# Shaping a minibinder against a CENP-V/GFA domain protein

The target is a bacterial CENP-V/GFA domain-containing protein, or possibly one domain of it.

Target sequence: MSHAGSCFCGAVQIEVSGSPEVMGYCHCRSCRSWSGGPVNAFSLWKPEAVRVTSGGEHLATFEKTPFSQRQYCSKCGGHLMANHPTIGLVDVFAATIPSLDFVPAVHLNYAETVLPMRDGLPKMRDFPAEVGGSGETMAE

The binder has 80 residues and meets the target mainly through two helices.

Starting binder: FLDSMSLEQLQEYFRQLLAELRRLKAKLKKTEKAAKGAGDPQSPEKRAQEDDVTDALFLIRVLRIFIVRRMIAEGINPYQ

The predicted pose of the binder on its target:
Amino acid sequence: MSHAGSCFCGAVQIEVSGSPEVMGYCHCRSCRSWSGGPVNAFSLWKPEAVRVTSGGEHLATFEKTPFSQRQYCSKCGGHLMANHPTIGLVDVFAATIPSLDFVPAVHLNYAETVLPMRDGLPKMRDFPAEVGGSGETMAE
Amino acid sequence: FLDSMSLEQLQEYFRQLLAELRRLKAKLKKTEKAAKGAGDPQSPEKRAQEDDVTDALFLIRVLRIFIVRRMIAEGINPYQ
């Protein structure tokens, strides 16, 4: 099964194959700033499942950190995905692949939320305890 | 990439990423201390280091999901 996606203007077309490895919400400031929304609805895919089918010459990459290669359309500015080579996965914004049945499993970085969501899903507060965070989930 | 790794390899890689996150957090703390003393609490350097920490944390949390799934698939209780 595959799902088509595109930037806002349609110049960059993508296709994802099969099922995502993980779906969820990230509430961190970086995800909000990059996505332009109050939360990023992410779907994580193996790289071989993600193809740019058209307009690859318009696919630009922004590398603010060494961990994430953020990709967008140079014609309309539409943001599409972020490559994470450190773990070998691609975050394709769920909103750009509308036929995907978006079934999120978790909220990450919920301590930073600006849009509380009472959906019954686990809400991870901050850092894992192993690195000085609480390791806790939060109430909705 | 991740599905070619054994559970032992995944756990070792997780430990490596945690060590990197600790290093980034320590670097940020040092920068925050210096920035406060200089009266520039929102320096570009501090902001860049905050983004490094945030991106690394996201990856670590995703990797933990994969480790838990692999432990369950191998009949190991990840929650003991």

The target's site combines nonpolar strand residues, including V22, F42, L44 and L108, with loops carrying F67, I87, F127 and V131. Its polar side chains include R29, K46, K64 and H84.

All structures and outcomes here are computed, not measured, with each effect judged by comparing predicted interfaces. Each design is built on and compared with the baseline, the best binder so far.

## 1. A56G

Q: What happens when A56G removes a methyl group from helix 2?

A: The design is predicted to bind worse. A56 rests against target F67, while the glycine variant cannot be placed reliably. Losing that contact, loosening the helix, or both may be responsible.

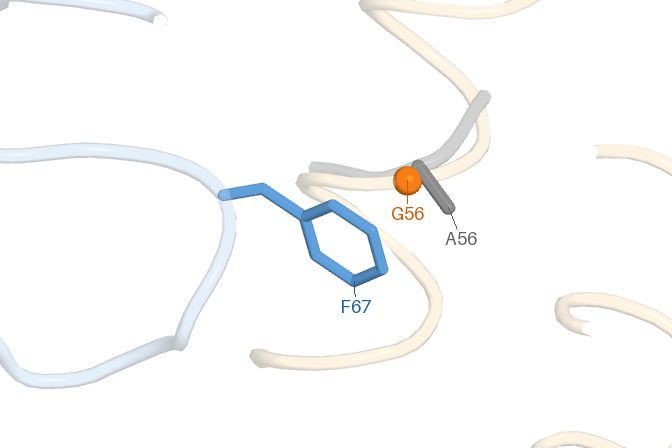
A56G beside target F67, with the old side chain in gray, the new in orange and the target's residues in blue. Here and below, any dashes link polar atoms that lie close in one sampled model; some don't hold up in repeat predictions, and the text doesn't count them.

## 2. L18F, D55W and A56Y

Q: How does the binder fare with three aromatic substitutions, L18F, D55W and A56Y?

A: It scores far below the baseline. Originally, L18 touches target E130 and V131, and A56 touches target F67. D55 hydrogen-bonds to target T65 and S68 and forms a salt bridge with target R70. The variant's placement is uncertain. Crowding and lost polar bonds are plausible causes, but no single substitution can be blamed.

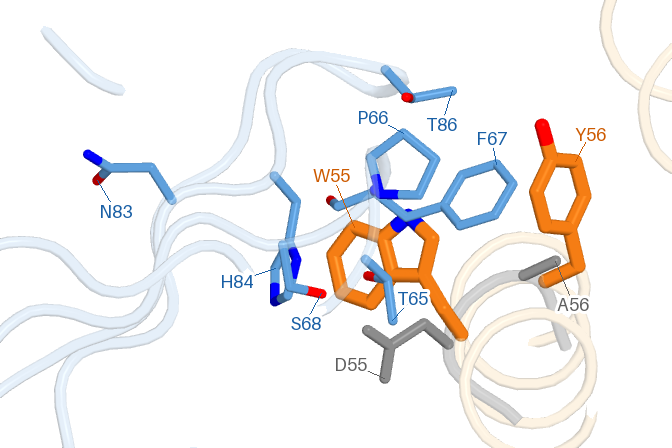
D55W and A56Y overlaid on the baseline pose, near target T65, F67, S68 and H84.

## 3. L17V, L21I and D55M

Q: What about L17V and L21I in helix 1, together with D55M in helix 2?

A: The combination is computed to be unfavorable. In the baseline, L17 meets target T86 and L21 meets target V131; the new contacts are too uncertain to describe. Beta-branched residues suit helices less well than leucine, and methionine lacks aspartate's charge, so any of the three could contribute.

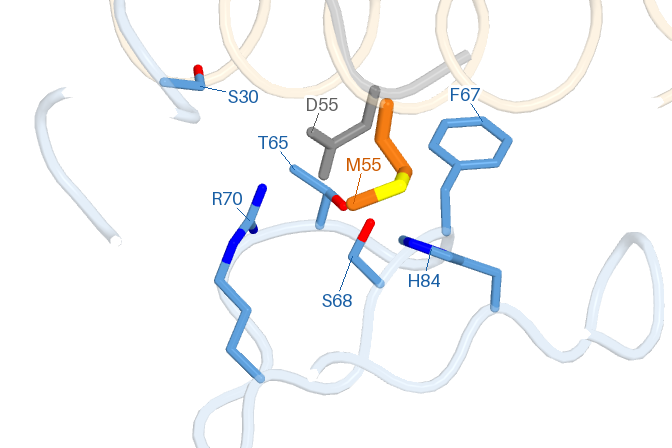
D55M superimposed on the baseline pose, among target T65, F67, S68 and R70.

## 4. A48L

Q: Does enlarging a helix 2 side chain through A48L matter?

A: Predicted binding is about the same, so the baseline stays. Alanine has no steady partner, whereas leucine reaches target K64. An added contact with a flexible lysine need not be worth much.

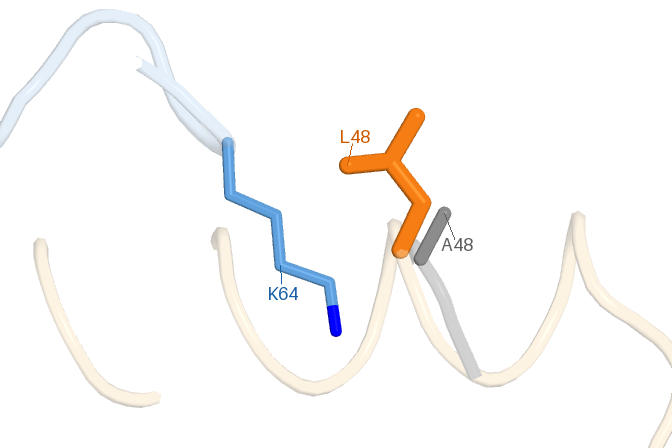
A48L next to target K64.

## 5. L18S

Q: How does L18S, a small polar substitution in helix 1, compare?

A: It is predicted to be tolerated, though it is not kept. Leucine lies against target E130 and V131, while serine only grazes V131. This leucine's packing therefore appears dispensable.

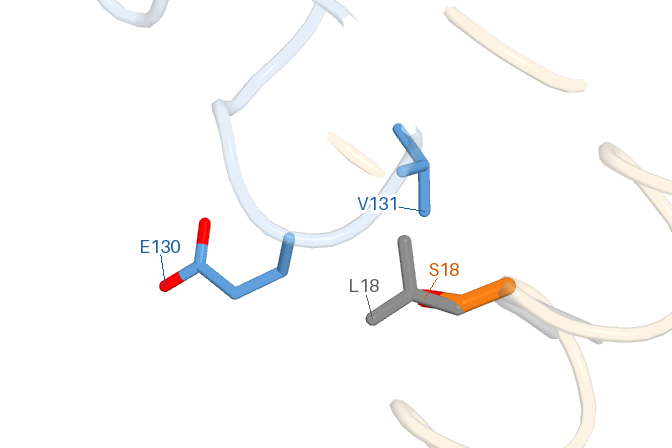
L18S with target E130 and V131.

## 6. D55S

Q: What follows when D55S exchanges a carboxylate for a hydroxyl?

A: The substitution is predicted to impair binding. Aspartate bonds with target T65, S68 and R70 and also touches target F67. The serine variant has no dependable pose, but a shorter, neutral side chain probably cannot maintain the same interactions.

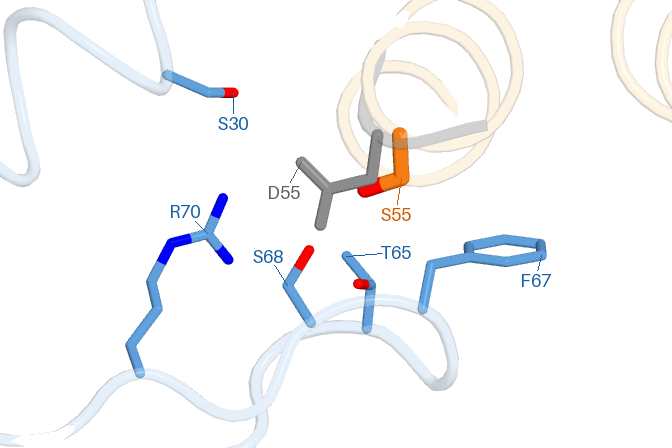
D55S laid over the baseline pose, near target T65, F67, S68 and R70.

## 7. D51Y

Q: One helical turn earlier, what does D51Y do?

A: This design is predicted to bind far worse. D51 forms a salt bridge with target K64 and a hydrogen bond with target S30. Tyrosine removes the charge and adds a large ring, which may fit this polar patch poorly, although its contacts cannot be assigned.

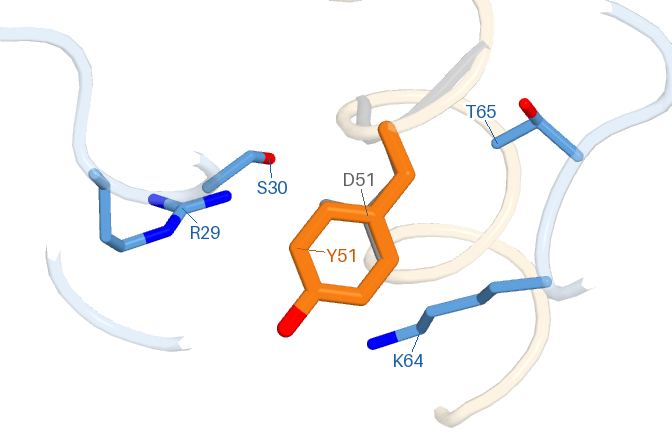
D51Y overlaid on the baseline pose, with target R29, S30, K64 and T65.

## 8. A56L

Q: How does position 56 respond to the longer side chain of A56L?

A: The design is predicted to bind better and becomes the baseline. Leucine keeps alanine's contact with target F67, and binder D52 now touches that ring too. Together with the glycine result, this suggests that the phenylalanine favors fuller nonpolar coverage.

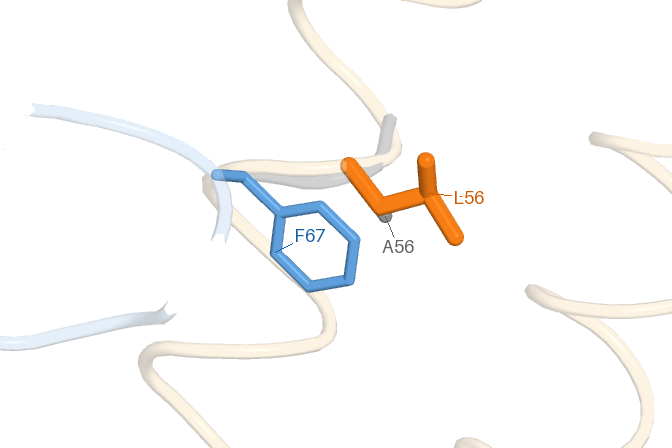
A56L beside target F67.

## 9. Y13S

Q: What is the effect of Y13S, which keeps a hydroxyl in helix 1 but removes the ring?

A: It scores below the baseline. Tyrosine hydrogen-bonds to the backbone of target T86, while serine makes no lasting contact, presumably for lack of reach. A new contact between binder L2 and target L89 does not make up the difference.

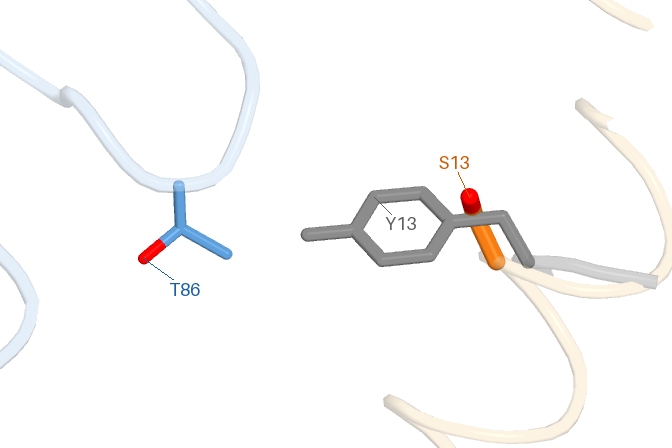
Y13S near target T86.

## 10. R61F

Q: What happens when R61F trades a charge for an aromatic ring in helix 2?

A: It is predicted to improve binding greatly and is carried forward. Arginine touches target L108 and hydrogen-bonds to the backbone of target D126. Phenylalanine instead nestles among target V106, L108, F127 and P128, a nonpolar cluster that likely suits a ring better than a charge.

Helix 1 contacts shift too. Binder F14 reaches target V131 as binder L21 leaves it, and binder K25 bonds to the backbone of target G132.

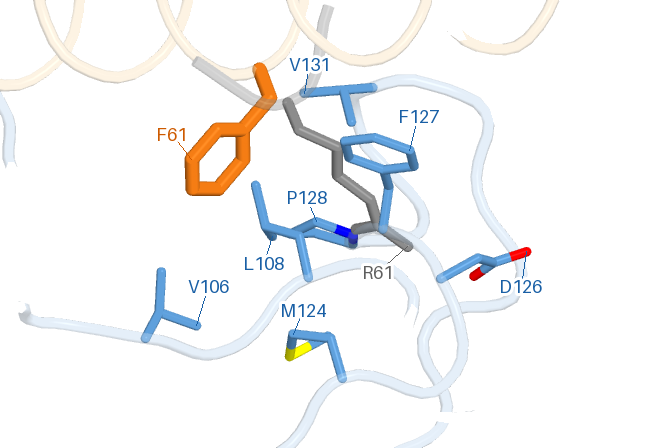
R61F among target V106, L108, D126, F127 and P128.

## 11. L2G

Q: Does L2G, in the binder's N-terminal loop, make a difference?

A: It is predicted to be damaging. Leucine leans on target I87, whereas glycine has no steady partner. Binder D3 also loses its salt bridge to target K46, and binder Y13 and L17 lose their interactions with target T86. Other contacts appear, but the pattern suggests that L2 helps seat this end of the binder.

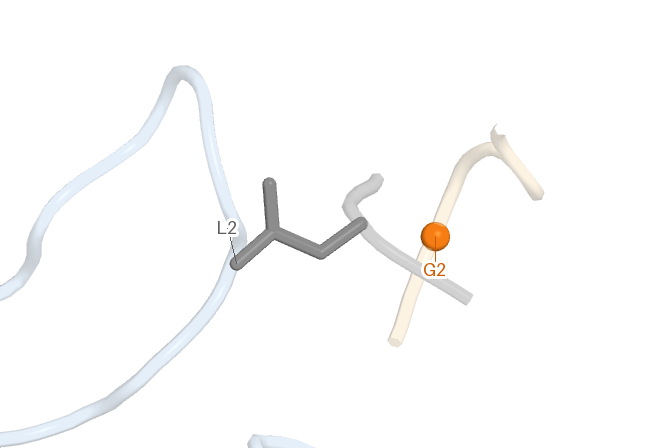
L2G, with the baseline binder laid onto the new pose and no target residue near enough to draw.

## 12. R47Q, L59K and I60G

Q: How do R47Q, L59K and I60G act together in helix 2?

A: Binding is predicted to be worse. L59 contacts target F67, H84, T86 and I87; lysine gives up T86 but hydrogen-bonds to target S68, H84 and the F67 backbone. Binder contacts from position 47 to target R29 and from position 60 to target V131 fade, and D55 loses its salt bridge with target R70. Glycine may also weaken the helix, but the causes cannot be separated.

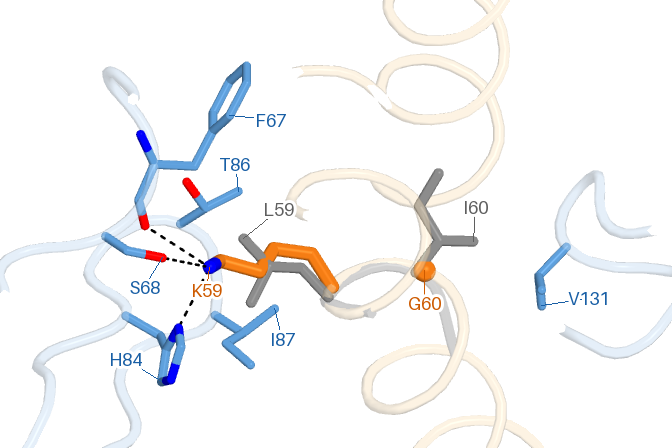
L59K and I60G with target F67, S68, H84, I87 and V131.

## 13. D3V

Q: What comes of removing a charge from the N-terminal loop with D3V?

A: The design scores about level with the baseline and is not adopted. Aspartate pairs with target K46, which valine merely brushes. This salt bridge seems to add little, as is common where water competes for the charges.

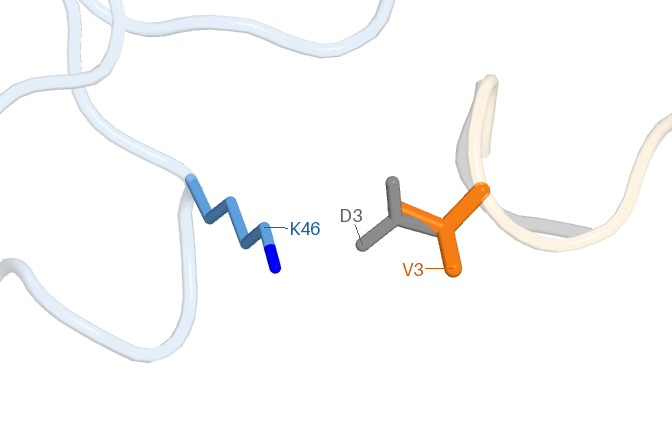
D3V beside target K46.

## 14. A48L, D52E and L59D

Q: What results from combining A48L, D52E and L59D along helix 2?

A: The set is computed to be favorable, and all three enter the baseline. L48 reaches target K64, and E52 settles against target T65, which D52 only skimmed. D59 gives up leucine's contacts with target F67 and T86, stays against target I87 and hydrogen-bonds to target H84.

Binder F58 also gains contact with target H84, while binder D55 loses its bonds to target S68 and R70. A48L alone is neutral on an earlier baseline, but this design cannot assign the gain to any one substitution.

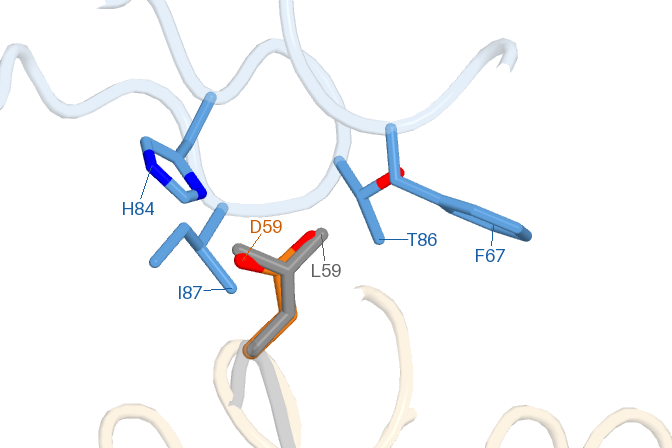
L59D among target F67, H84, T86 and I87.

## 15. L24I

Q: Does moving a side-chain branch in helix 1, through L24I, change anything?

A: Computed binding hardly moves, and leucine stays. Both isomers lie against target F67, which appears to accept either shape from this position.

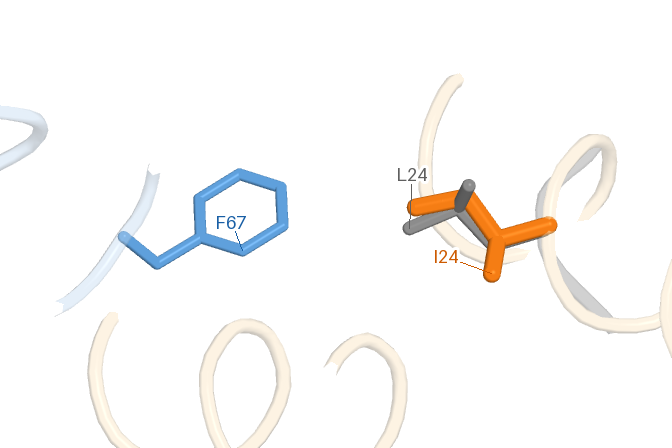
L24I next to target F67.

## 16. R47Q

Q: How does R47Q behave on its own?

A: It is predicted to be neutral and is not kept. Arginine sits near the like charge of target R29, while glutamine makes only glancing contact. Binder D51 also loses its hydrogen bond to target S30. Any relief of repulsion may be small or offset, and the result points toward the other substitutions as the cause of the drop in design 12.

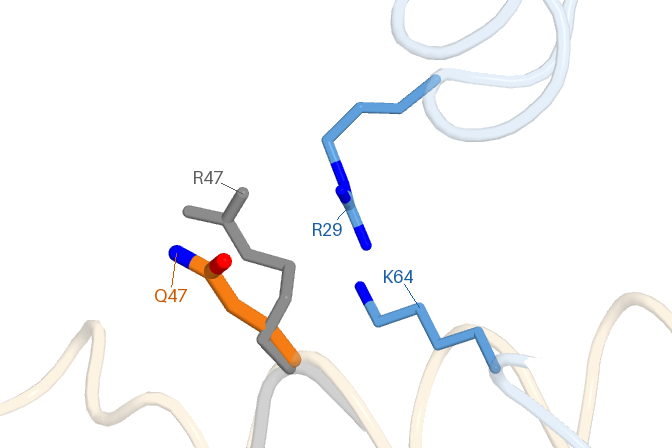
R47Q near target R29 and K64.

## 17. F14K, L57M and I60L

Q: What about F14K in helix 1, with L57M and I60L in helix 2?

A: The trio is predicted to be tolerated, leaving the baseline unchanged. M57 preserves contact with target F127 and G132, and L60 with target V131, as befits similar nonpolar replacements. K14 loses phenylalanine's contact with target V131 and scarcely reaches target E130. The bond from binder D51 to target S30 again disappears without a net cost.

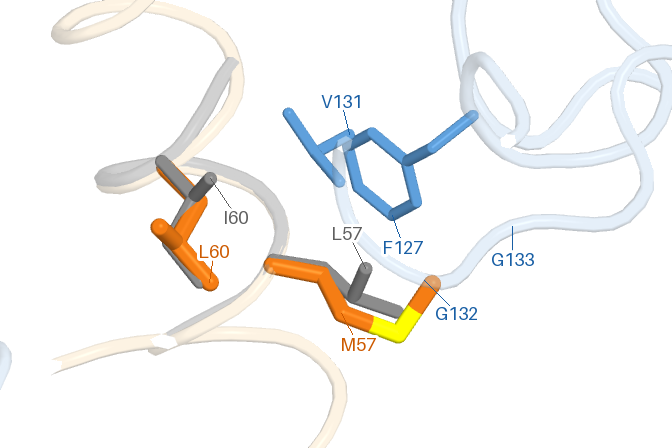
L57M and I60L with target F127, V131, G132 and G133.

## 18. D55N, F58W and V62Y

Q: How does helix 2 respond to D55N, F58W and V62Y?

A: The design scores far below the baseline. N55 retains aspartate's contacts with target T65 and F67. F58 fits among target F42, L44, H84, L108 and F127, whereas tryptophan meets only target C26 and F127. Y62 keeps valine's partners, target L44 and I87, and spreads onto target V22, F42 and H84.

Binder E50 loses its salt bridge to target R29, and binder F66 leaves target E21 and L89. The larger rings may disturb how the helix sits, though the lost charge could also matter.

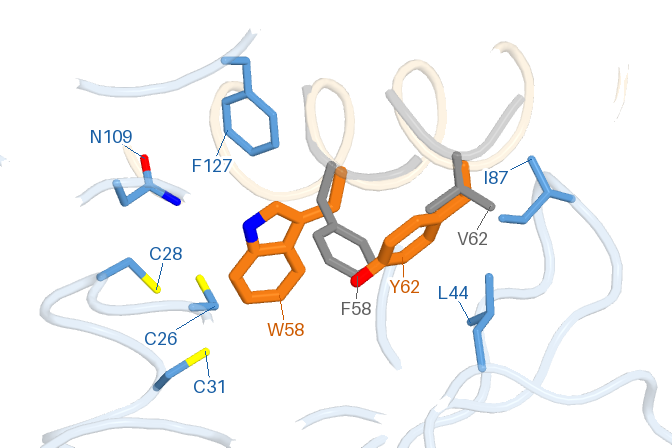
F58W and V62Y near target C26, L44, I87 and F127.

## What the predictions favor

The best binder overall is design 14, which carries A48L, D52E, A56L, L59D and R61F and is predicted to bind far better than the start.

Final binder: FLDSMSLEQLQEYFRQLLAELRRLKAKLKKTEKAAKGAGDPQSPEKRLQEDEVTDLLFDIFVLRIFIVRRMIAEGINPYQ

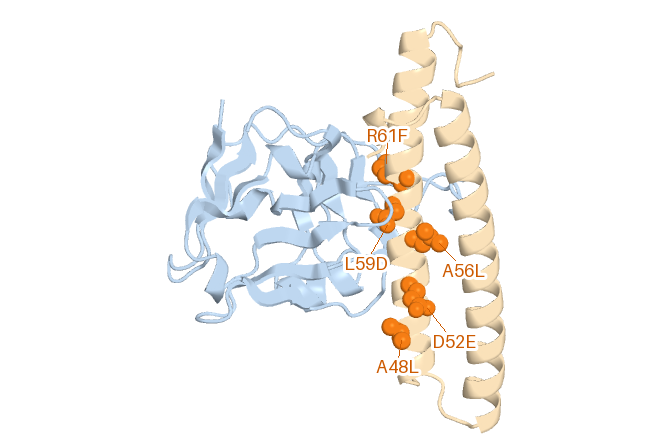
The whole final complex, with the target in pale blue, the binder in pale orange and side chains that differ from the start as orange spheres.

Helix 2 carries most of the modelled interface. The clearest preferences are phenylalanine at binder position 61, facing target V106, L108, F127 and P128, and leucine at position 56, covering target F67. Outside that helix, the predictions favor keeping L2 against target I87 and Y13 within reach of the target's T86 backbone.

Aspartate is favored over the replacements tried at binder positions 51 and 55, facing target K64 and T65. Binder L48, E52 and D59 are supported only as a group, and the case for keeping F58 and V62 likewise rests on a combined change. Binder positions 3, 14, 18, 24, 47, 57 and 60 each accept at least one alternative.

The predictions argue against glycine at binder positions 2 and 56, serine at 13 and 55, tyrosine at 51, and enlarging 58 and 62 while neutralizing 55. Overall, they favor well-fitted nonpolar side chains over the target's hydrophobic patches, with acidic ones beside its K64 and T65.